Student: The target is a transcriptional regulator from Paraglaciecola, possibly just one domain of it, and the binder is a nanobody.
Target sequence: MHLRTRKVIRKPEIKALTGLSNTSYFEQINKGLTVPFFSIGARAVAVYEDEITTVTTARAAGKSDDELREIVKALIKLREQSANDLFKHLAA
Starting binder sequence: QVQLAESGGGLVQAGGSLRLSCAASGRTSDILAQGWFRQAPGKERDFVAGITVEMGITYYADSVKGRFTITRDNYKNTLYLQMDSLKPEDTAVYYCKGLLRNRITGRLYTVWGQGTLVTVSS

Co-folded model of the target and the binder:
Amino acid sequence: MHLRTRKVIRKPEIKALTGLSNTSYFEQINKGLTVPFFSIGARAVAVYEDEITTVTTARAAGKSDDELREIVKALIKLREQSANDLFKHLAA
Amino acid sequence: QVQLAESGGGLVQAGGSLRLSCAASGRTSDILAQGWFRQAPGKERDFVAGITVEMGITYYADSVKGRFTITRDNYKNTLYLQMDSLKPEDTAVYYCKGLLRNRITGRLYTVWGQGTLVTVSS
């Protein structure tokens, strides 16, 4: 199996890519229009760069808020599936 | 290459607690996930718990859910297993395992620690 390397990005890079302040990004999370943070250590949070690119590309393509919510739900599910794949290899 | 070293095993009374550690050394940035396995006398090595390094997502065998907690300190590259409410059937050699990616070939491979004995007396 081939696992792709995924780049994680922190709040300054998220702001650069989205143009949203930290407050605005949290508001988008609450509306289900972008991905939530995950922990990468004590007091450190991140998202995947490819997730932010997916959301910004969809928005630039004129997707509705409902379409964005579905995309975000799929991205969150992929996080869980990626972990399950790692556990399968770990257990083999 | 990566080396894993377990510590913290010992003798404990049923109902007691014990915390295992697994220190990783070497090219630890290649580690994608780690887990604990255990092998009771005469049995095969069984999965206990796992954790992903980047996202910290955990997974537990049904027999230990609610009693054991896996954590990882990514700065110290140290994996932990907090074992509470221990039972005699938890007696085993506990092994730390790592899943890694080879930086040159991109292929996944695993490494094991040497094991640490946990004995739970009734």
């Amino acid at each position: 199996m081939h696992l792709r390397t995924r780049k994680v990005i922190r709040k300054p890079e998220i702001k650069a890519l989205t143009g949203l302040s930290n407050t605005s990004y949290f508001e988008q999370i609450n509306k289900g229009l972008t991905v939530p943070f995950f922990s990468i250590g004590a007091r450190a949070v991140a998202v995947y760069e490819d997730e932010i690119t997916t959301v910004t590309t969809a928005r630039a393509a004129g997707k509705s808020d409902d379409e964005l919510r579905e995309i975000v739900k799929a991205l969150i599910k992929l996080r869980e599936q990626s972990a399950n794949d790692l556990f399968k290899h770990l257990a083999a | 290459q990566v080396q894993l070293a377990e510590s913290g095993g010992g003798l404990v009374q049923a109902g007691g607690s014990l915390r295992l550690s697994c220190a990783a050394s070497g090219r630890t940035s290649d580690i994608l996930a780690q887990g604990w396995f255990r092998q009771a006398p005469g049995k095969e090595r069984d999965f206990v718990a796992g954790i992903t390094v980047e996202m910290g997502i955990t997974y537990y065998a049904d027999s230990v859910k609610g009693r054991f907690t896996i954590t990882r300190d990514n700065y110290k590259n140290t994996l932990y297993l907090q074992m509470d409410s221990l039972k005699p059937e938890d007696t085993a050699v506990y092994y730390c395992k790592g899943l890694l990616r080879n930086r040159i070939t991109g292929r996944l491979y695993t490494v094991w620690g040497q094991g640490t004995l946990v004995t739970v007396s009734s």
Every structure and every effect we discuss is computed, judged from the interface a structure prediction shows, and not measured. Residues are numbered sequentially along each chain. The first variant carries Leu32→Ile/Lys97→Gly/Arg101→Lys. What were those binder residues doing?

Tutor: Leu32, in CDR1, packs against the target's helical Leu86. In CDR3, Lys97 hydrogen-bonds to the backbone of target Leu90 and Ala92, near the C-terminus, and Arg101 does the same to the backbone of Leu3, near the N-terminus. The variant is expected to be a weaker binder, so the starting design remains the parent sequence. The model finds no dependable placement for it, so there are no new contacts to read. Glycine has no side chain to replace lysine's hydrogen bonds, which probably contributes, but the three edits can't be separated.

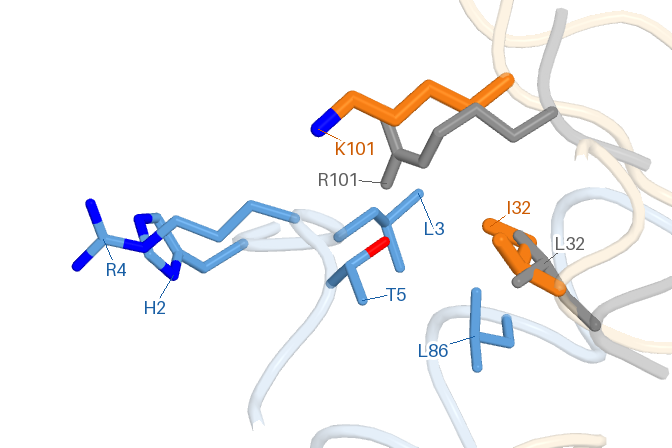
Close-up of Leu32→Ile and Arg101→Lys near target residues Leu3, Thr5 and Leu86, with the old side chains gray, the new ones orange and the target's residues blue. The close-ups each come from a single predicted structure, whose polar contacts are dashed; only those that persist from model to model count as bonds in the text.

Student: Next is Glu54→Asp/Ile57→Arg, both in CDR2. What changes there?

Tutor: In the parent sequence, Glu54 only grazes a group of target residues that includes Tyr48, while Ile57 packs on Ala83 and Phe87 of a helix. The pair brings a predicted gain and becomes the new parent sequence. Asp54 now hydrogen-bonds to Tyr48, and Arg57 forms a salt bridge with Glu80 while still packing on Ala83. Nearby, binder Tyr59 gains hydrogen bonds to the backbone of Ala83 and Asn84. A likely reason is charge: arginine can pair with the acidic Glu80, and isoleucine cannot.

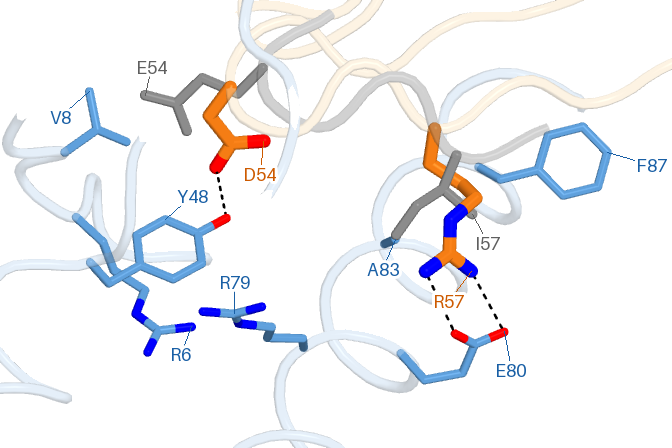
Close-up of Glu54→Asp and Ile57→Arg, with target residues including Tyr48, Glu80, Ala83 and Phe87.

Student: How about Leu32→Asn/Arg57→Gly?

Tutor: Leu32 rests on target Leu86, and Arg57 holds the salt bridge with Glu80. This variant underperforms the parent sequence in silico and is dropped. Asn32 still touches Leu86, but Gly57 has no steady contact with the target, and Tyr59 loses its hydrogen bond to the Asn84 backbone. The missing charge at 57 is one plausible cause. A polar asparagine against a leucine is another, and the variant can't tell us which matters more.

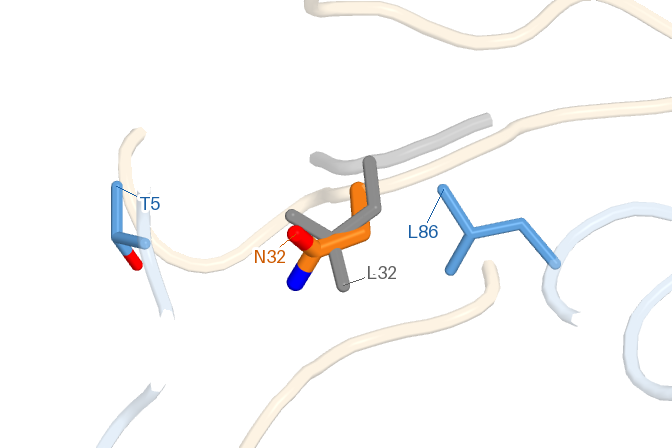
Close-up of Leu32→Asn beside target residues Thr5 and Leu86.

Student: Then Tyr59→Trp/Thr105→Ser, one edit in CDR2 and one in CDR3?

Tutor: Tyr59 packs on target Phe87 and hydrogen-bonds to Asn84 and to the backbone of Ala83 and Asn84. Thr105 has no steady contact. The predicted effect is close to nil, and the parent sequence stays. Trp59 packs on Ala83 and Phe87 but makes none of tyrosine's hydrogen bonds. Perhaps its larger aromatic surface makes up for them.

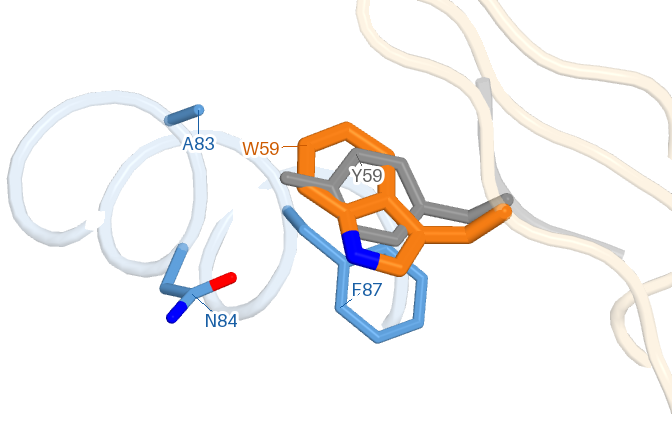
Close-up of Tyr59→Trp with target residues Ala83, Asn84 and Phe87.

Student: Does the same tryptophan behave differently in Tyr59→Trp/Arg107→Leu?

Tutor: The starting point at 59 is the same, and Arg107, in CDR3, has no steady target contact. Again the variant is predicted to perform about as well as the parent sequence, which is kept. Trp59 makes the same packing contacts as before, and Leu107 finds no steady partner. That fits the idea that an aromatic ring at 59 suits Phe87, whether or not it can hydrogen-bond there.

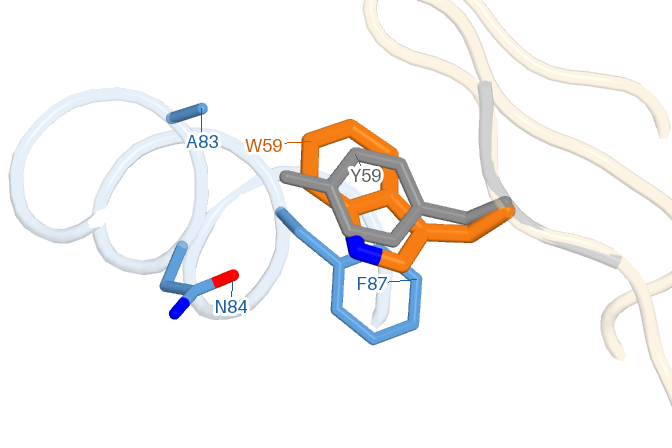
Close-up of Tyr59→Trp, this time from the variant with Arg107→Leu, near target residues Ala83, Asn84 and Phe87.

Student: Now Met55→Gln/Tyr59→Leu. What does Met55 touch?

Tutor: Met55, in CDR2, packs on the target's Phe38, Tyr48 and Arg79, and Tyr59 has the contacts we just described. The double edit is expected to help, and it becomes the parent sequence. Gln55 keeps all of methionine's packing and adds hydrogen bonds to Tyr48 and to the backbone of Arg79. Leu59 keeps only the packing on Phe87. Since the new polar contacts are at 55, glutamine is the likelier source of the gain, though this variant alone doesn't prove it.

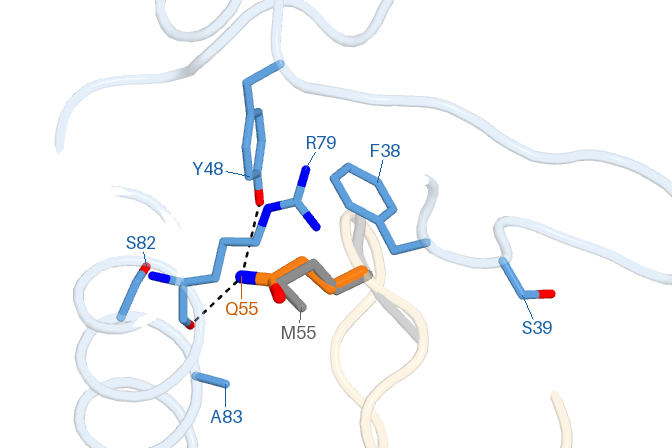
Close-up of Met55→Gln with target residues including Phe38, Tyr48 and Arg79.

Student: What about Gln34→Met/Arg101→Gln?

Tutor: Gln34, in CDR1, only grazes target Leu90. Arg101 hydrogen-bonds to Thr5 and to the backbone of Leu3. In silico, the variant is level with the parent sequence, so nothing is carried forward. Met34 still only grazes Leu90, and Gln101 keeps the bond to the Leu3 backbone but not the one to Thr5. Keeping that backbone bond may be why so little changes.

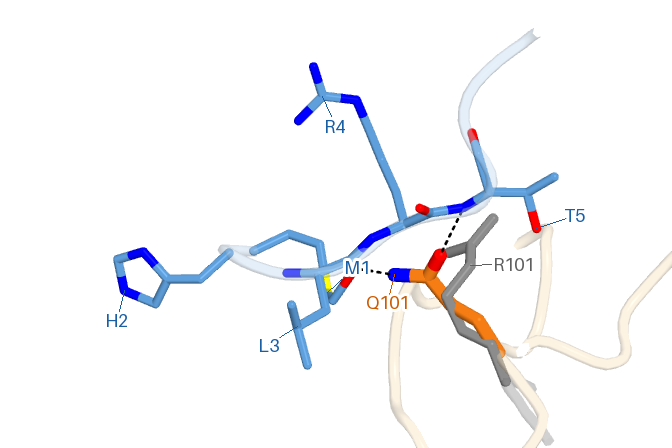
Close-up of Arg101→Gln near the target's N-terminal residues, including Leu3 and Thr5.

Student: Next, Gly50→Glu/Leu99→Phe. Where do these residues sit?

Tutor: Gly50, in CDR2, lies near target Phe87 and Leu90 with only slight contact, while Leu99, in CDR3, packs on Leu86 and His89. A large predicted loss follows, and the parent sequence stands. The model no longer places the complex with any confidence. A charged glutamate where glycine faced greasy residues is a reasonable suspect, but the bulkier Phe99 could also be at fault.

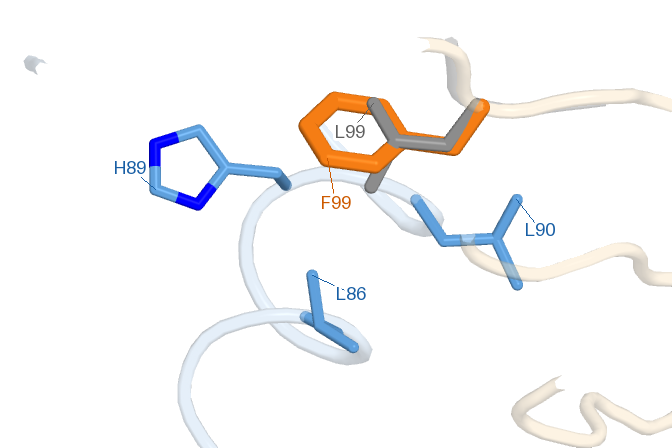
Close-up of Leu99→Phe, with the variant laid onto the earlier design's pose, near target residues Leu86, His89 and Leu90.

Student: And a different change at 99, in Thr52→Asn/Leu99→Met?

Tutor: Thr52, in CDR2, packs on target Ala83, Leu86 and Phe87, and Leu99 is as before. This variant is expected to be a much weaker binder and isn't adopted. Met99 reaches Leu86, His89 and Leu90, so contact there is not lost. Asn52, however, touches only Phe87. Asparagine's greater polarity may suit this greasy patch less well than threonine, but the contacts don't fully explain so large a drop.

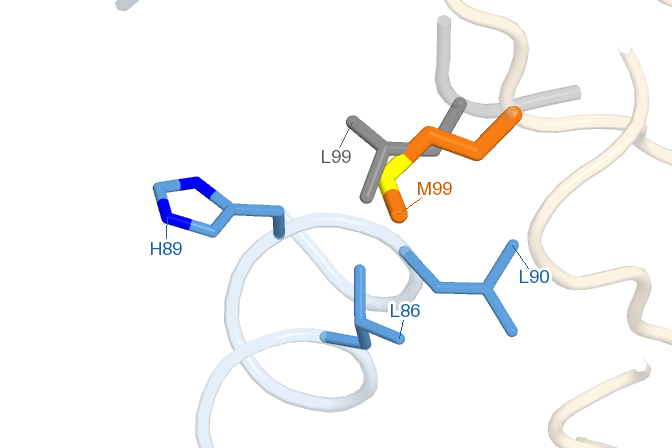
Close-up of Leu99→Met with target residues Leu86, His89 and Leu90.

Student: Gly56→Thr/Leu59→Tyr/Gly106→Leu puts tyrosine back at 59. What were the two glycines doing?

Tutor: Very little: Gly56, in CDR2, brushes target Ser39, and Gly106, in CDR3, brushes the first three target residues. Leu59 packs on Phe87. The variant underperforms the parent sequence by a wide margin and is set aside. No reliable arrangement of the complex emerges. Both glycines gain bulk, which may crowd the interface, but this variant can't say which edit is responsible.

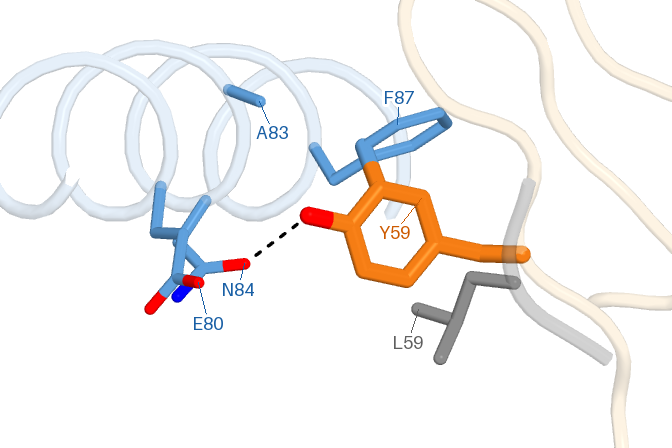
Close-up of Leu59→Tyr with target residues Glu80, Ala83, Asn84 and Phe87.

Student: Then compare Gly56→Ser/Leu59→Tyr/Arg107→Lys.

Tutor: The old contacts at 56 and 59 are the same, and Arg107 just grazes target Met1. This trio outperforms the parent sequence in silico and replaces it. Ser56 hydrogen-bonds to Ser39 and to its backbone. Tyr59 again hydrogen-bonds to Asn84 and to the Ala83 backbone while packing on Phe87. Lys107 has no steady contact. The likely reason is the added hydrogen bonding at 56 and 59. It also shows that Tyr59 need not be harmful, which turns suspicion in the previous variant toward Thr56, Leu106 or both.

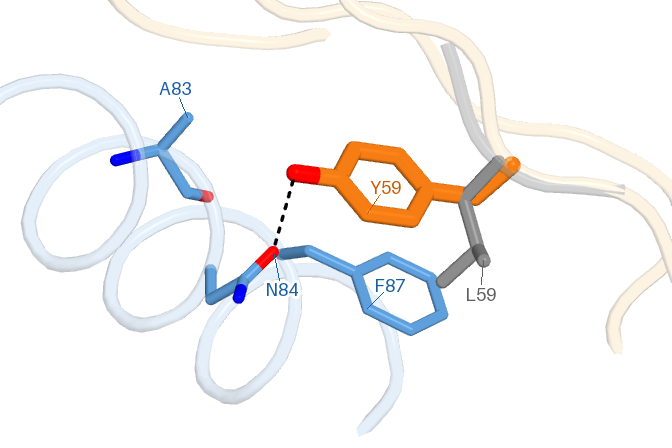
Close-up of Leu59→Tyr, from the variant with Gly56→Ser, near target residues Ala83, Asn84 and Phe87.

Student: Next is Gly35→Arg/Asp54→Thr/Tyr59→Leu.

Tutor: Gly35, in CDR1, barely meets target Leu90. Asp54 hydrogen-bonds to and packs on Tyr48, and Tyr59 has the contacts it just regained. The predicted loss is large, and the parent sequence is unchanged. The complex can't be placed confidently. Leu59 was tolerated in an earlier parent sequence, so a large, charged arginine in place of glycine is a stronger suspect, with the loss of Asp54 a possible contributor.

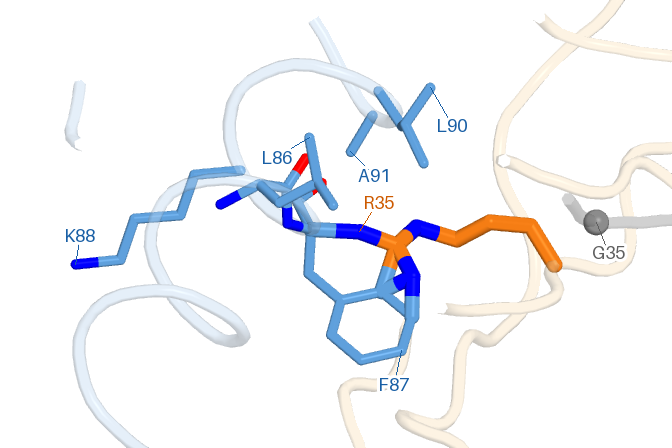
Close-up of Gly35→Arg with target residues including Phe87, Leu90 and Ala91.

Student: What of two hydrophobic swaps, Leu32→Trp/Leu99→Ala?

Tutor: Leu32 now packs on target Thr5 and Leu86, and Leu99 on Leu86, His89 and Leu90. Together the edits are expected to hurt badly, so both leucines stay. Once more there is no trustworthy pose. One side chain becomes much larger and the other much smaller, so a poor fit is a fair inference, without saying which edit weighs more.

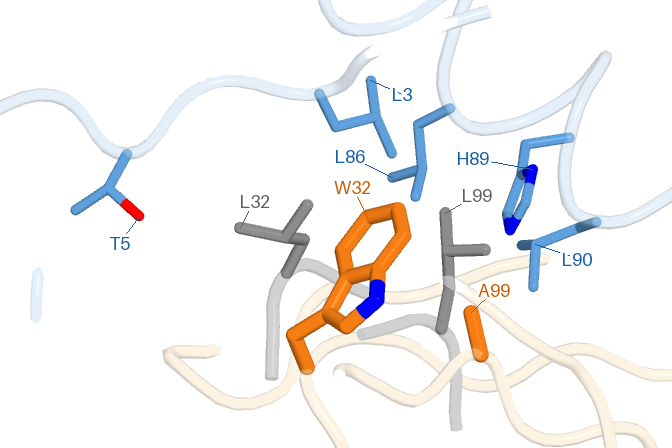
Close-up of Leu32→Trp and Leu99→Ala with target residues including Thr5, Leu86, His89 and Leu90.

Student: And the gentler Leu32→Ile/Asp54→Glu?

Tutor: Leu32 touches Thr5 and Leu86, and Asp54 both packs on and hydrogen-bonds to Tyr48. Even so, the pair is a predicted loss, and the parent sequence holds. Ile32 keeps Leu86 but not Thr5, and Glu54 keeps the hydrogen bond but not the packing. Both residues have similar chemistry to the ones they replace, so shape and length probably matter here.

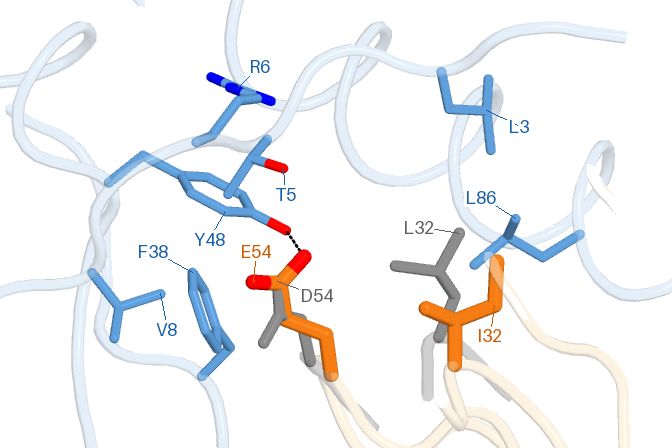
Close-up of Leu32→Ile and Asp54→Glu with target residues including Thr5, Tyr48 and Leu86.

Student: Arg57→Leu/Tyr59→Val makes this part of CDR2 greasier. What is at stake?

Tutor: Arg57 packs on target Glu80 and Ala83, and Tyr59 combines packing on Phe87 with its hydrogen bonds. The variant is expected to be a far weaker binder and goes no further. The model gives no pose worth interpreting. The edits remove a positive charge near Glu80 as well as an aromatic, hydrogen-bonding side chain, and either loss could contribute.

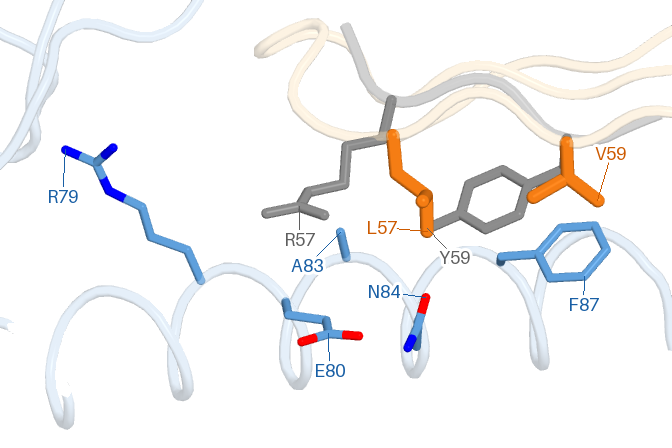
Close-up of Arg57→Leu and Tyr59→Val, with the variant laid onto the earlier design's pose, near target residues including Glu80, Asn84 and Phe87.

Student: Gln34→Met returns, now as Gln34→Met/Gln55→Glu.

Tutor: Gln34 still only grazes Leu90. Gln55 packs on target Phe38 and Arg79, hydrogen-bonds to Tyr48 and to the Arg79 backbone, and pairs backbone to backbone with Ser39. In silico the variant falls far below the parent sequence, which is retained. Glu55 keeps the packing and the Ser39 pairing but loses the other two hydrogen bonds. Met34 made little difference in its earlier pairing, so the negative charge at 55 is the likelier problem.

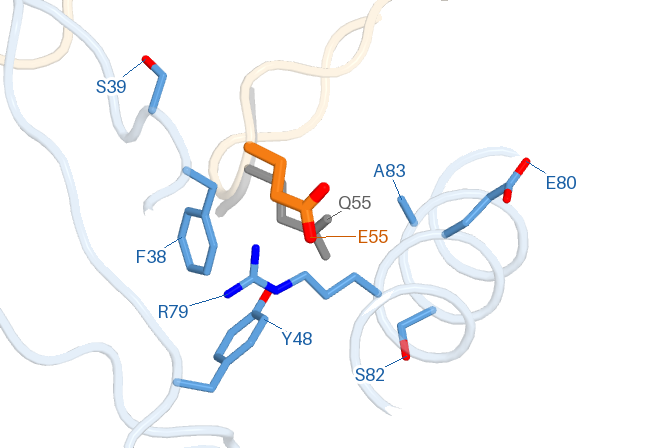
Close-up of Gln55→Glu with target residues including Phe38, Ser39, Tyr48 and Arg79.

Student: Would a large aromatic do better there, as in Gln55→Trp/Ile104→Leu?

Tutor: Gln55 has the contacts just listed, and Ile104, in CDR3, has no steady one. The result is a large predicted loss, and Gln55 remains. Trp55 packs widely, on Phe38, Tyr48, Ser82, Ala83 and Leu86, and hydrogen-bonds to Tyr48. It loses the links to Ser39 and the Arg79 backbone, though. So more packing doesn't guarantee a better prediction, and tryptophan's bulk may disturb a spot that glutamine fits.

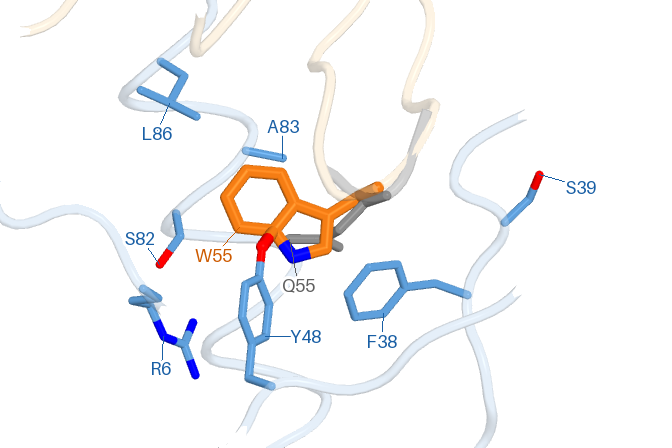
Close-up of Gln55→Trp with target residues including Phe38, Tyr48, Ser82, Ala83 and Leu86.

Student: Back in CDR3, what about Arg101→Lys/Ile104→Thr?

Tutor: In this parent sequence Arg101 packs on target Leu3, and Ile104 still has no steady contact. The variant is expected to hurt and is not kept. Lys101 hydrogen-bonds to the Leu3 backbone and packs on Arg4, while Asp54, some distance away in the binder sequence, loses its hydrogen bond to Tyr48. The local contacts don't clearly explain the loss.

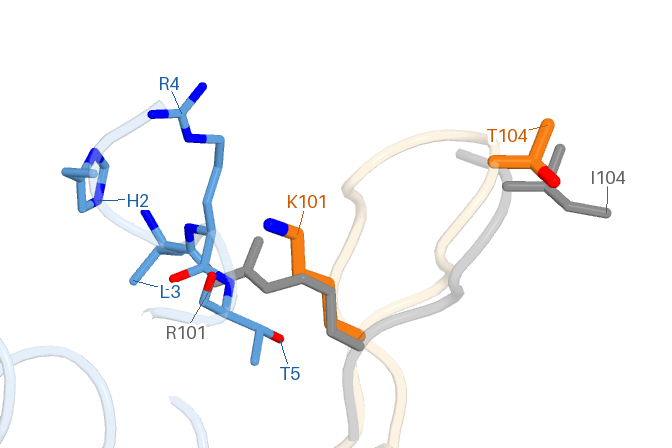
Close-up of Arg101→Lys and Ile104→Thr near target residues His2, Leu3, Arg4 and Thr5.

Student: And Val53→Asn/Asp54→Glu/Gln55→Trp, three neighbors in CDR2?

Tutor: Val53 lightly touches target Ser39 and Ile40, Asp54 engages Tyr48, and Gln55 has its full set of contacts. The variant underperforms by a large margin. Asn53 has no steady contact, Glu54 keeps only the hydrogen bond to Tyr48, and Trp55 merely brushes Ser39. Losing glutamine's polar contacts is a likely cause, though the three edits can't be fully separated.

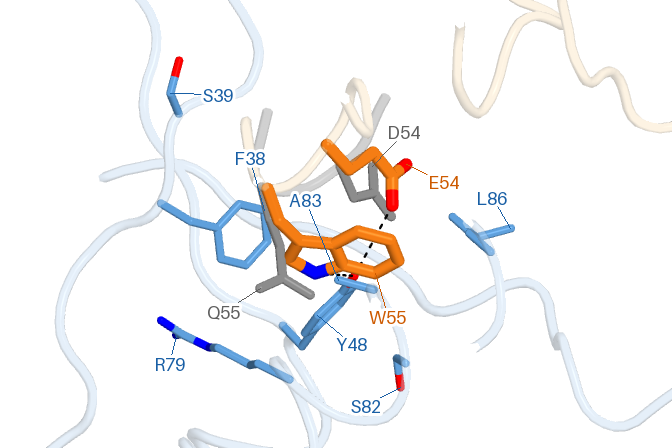
Close-up of Asp54→Glu and Gln55→Trp with target residues including Phe38, Ser39, Tyr48 and Arg79.

Student: Which sequence comes out on top?

Tutor: The one with Ser56, Tyr59 and Lys107, which is predicted to be far better than the starting design. It differs from the start by Glu54→Asp, Met55→Gln, Gly56→Ser, Ile57→Arg and Arg107→Lys.
Final binder sequence: QVQLAESGGGLVQAGGSLRLSCAASGRTSDILAQGWFRQAPGKERDFVAGITVDQSRTYYADSVKGRFTITRDNYKNTLYLQMDSLKPEDTAVYYCKGLLRNRITGKLYTVWGQGTLVTVSS

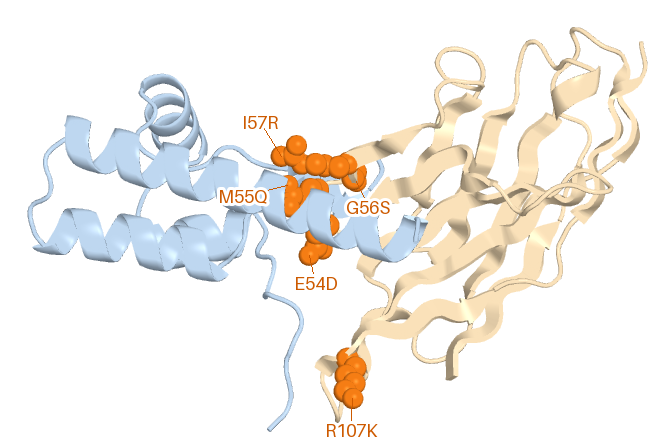
The whole final complex, with the target pale blue, the binder pale orange and the side chains that differ from the start shown as orange spheres.

Student: So what does this target want from a binder?

Tutor: The predictions favor a CDR2 rich in polar contacts. Position 55 wants a neutral, hydrogen-bonding glutamine for Tyr48 and Arg79, and both glutamate and tryptophan are best avoided. Position 57 wants arginine near Glu80, not glycine or a greasy residue. Aspartate at 54 suits Tyr48, and serine at 56 suits Ser39, though both were only tested alongside other edits. Position 59 favors an aromatic over Phe87. Tryptophan is tolerated and leucine was acceptable in one setting, but tyrosine adds hydrogen bonds.

Around the helical Leu86, the safest choice is to keep leucine at 32 and 99, since every variant that changed either one scored worse, always with other edits present. Threonine at 52 and the small glycines at 35 and 50 also look worth keeping, on thinner evidence. In CDR3, Lys97 holds the backbone near the target's C-terminus. At 101, arginine is the safe choice and glutamine looks tolerable, while both variants with lysine fared worse. Above all, the predictions favor well-matched polar contacts around a preserved greasy core over simply adding bulk.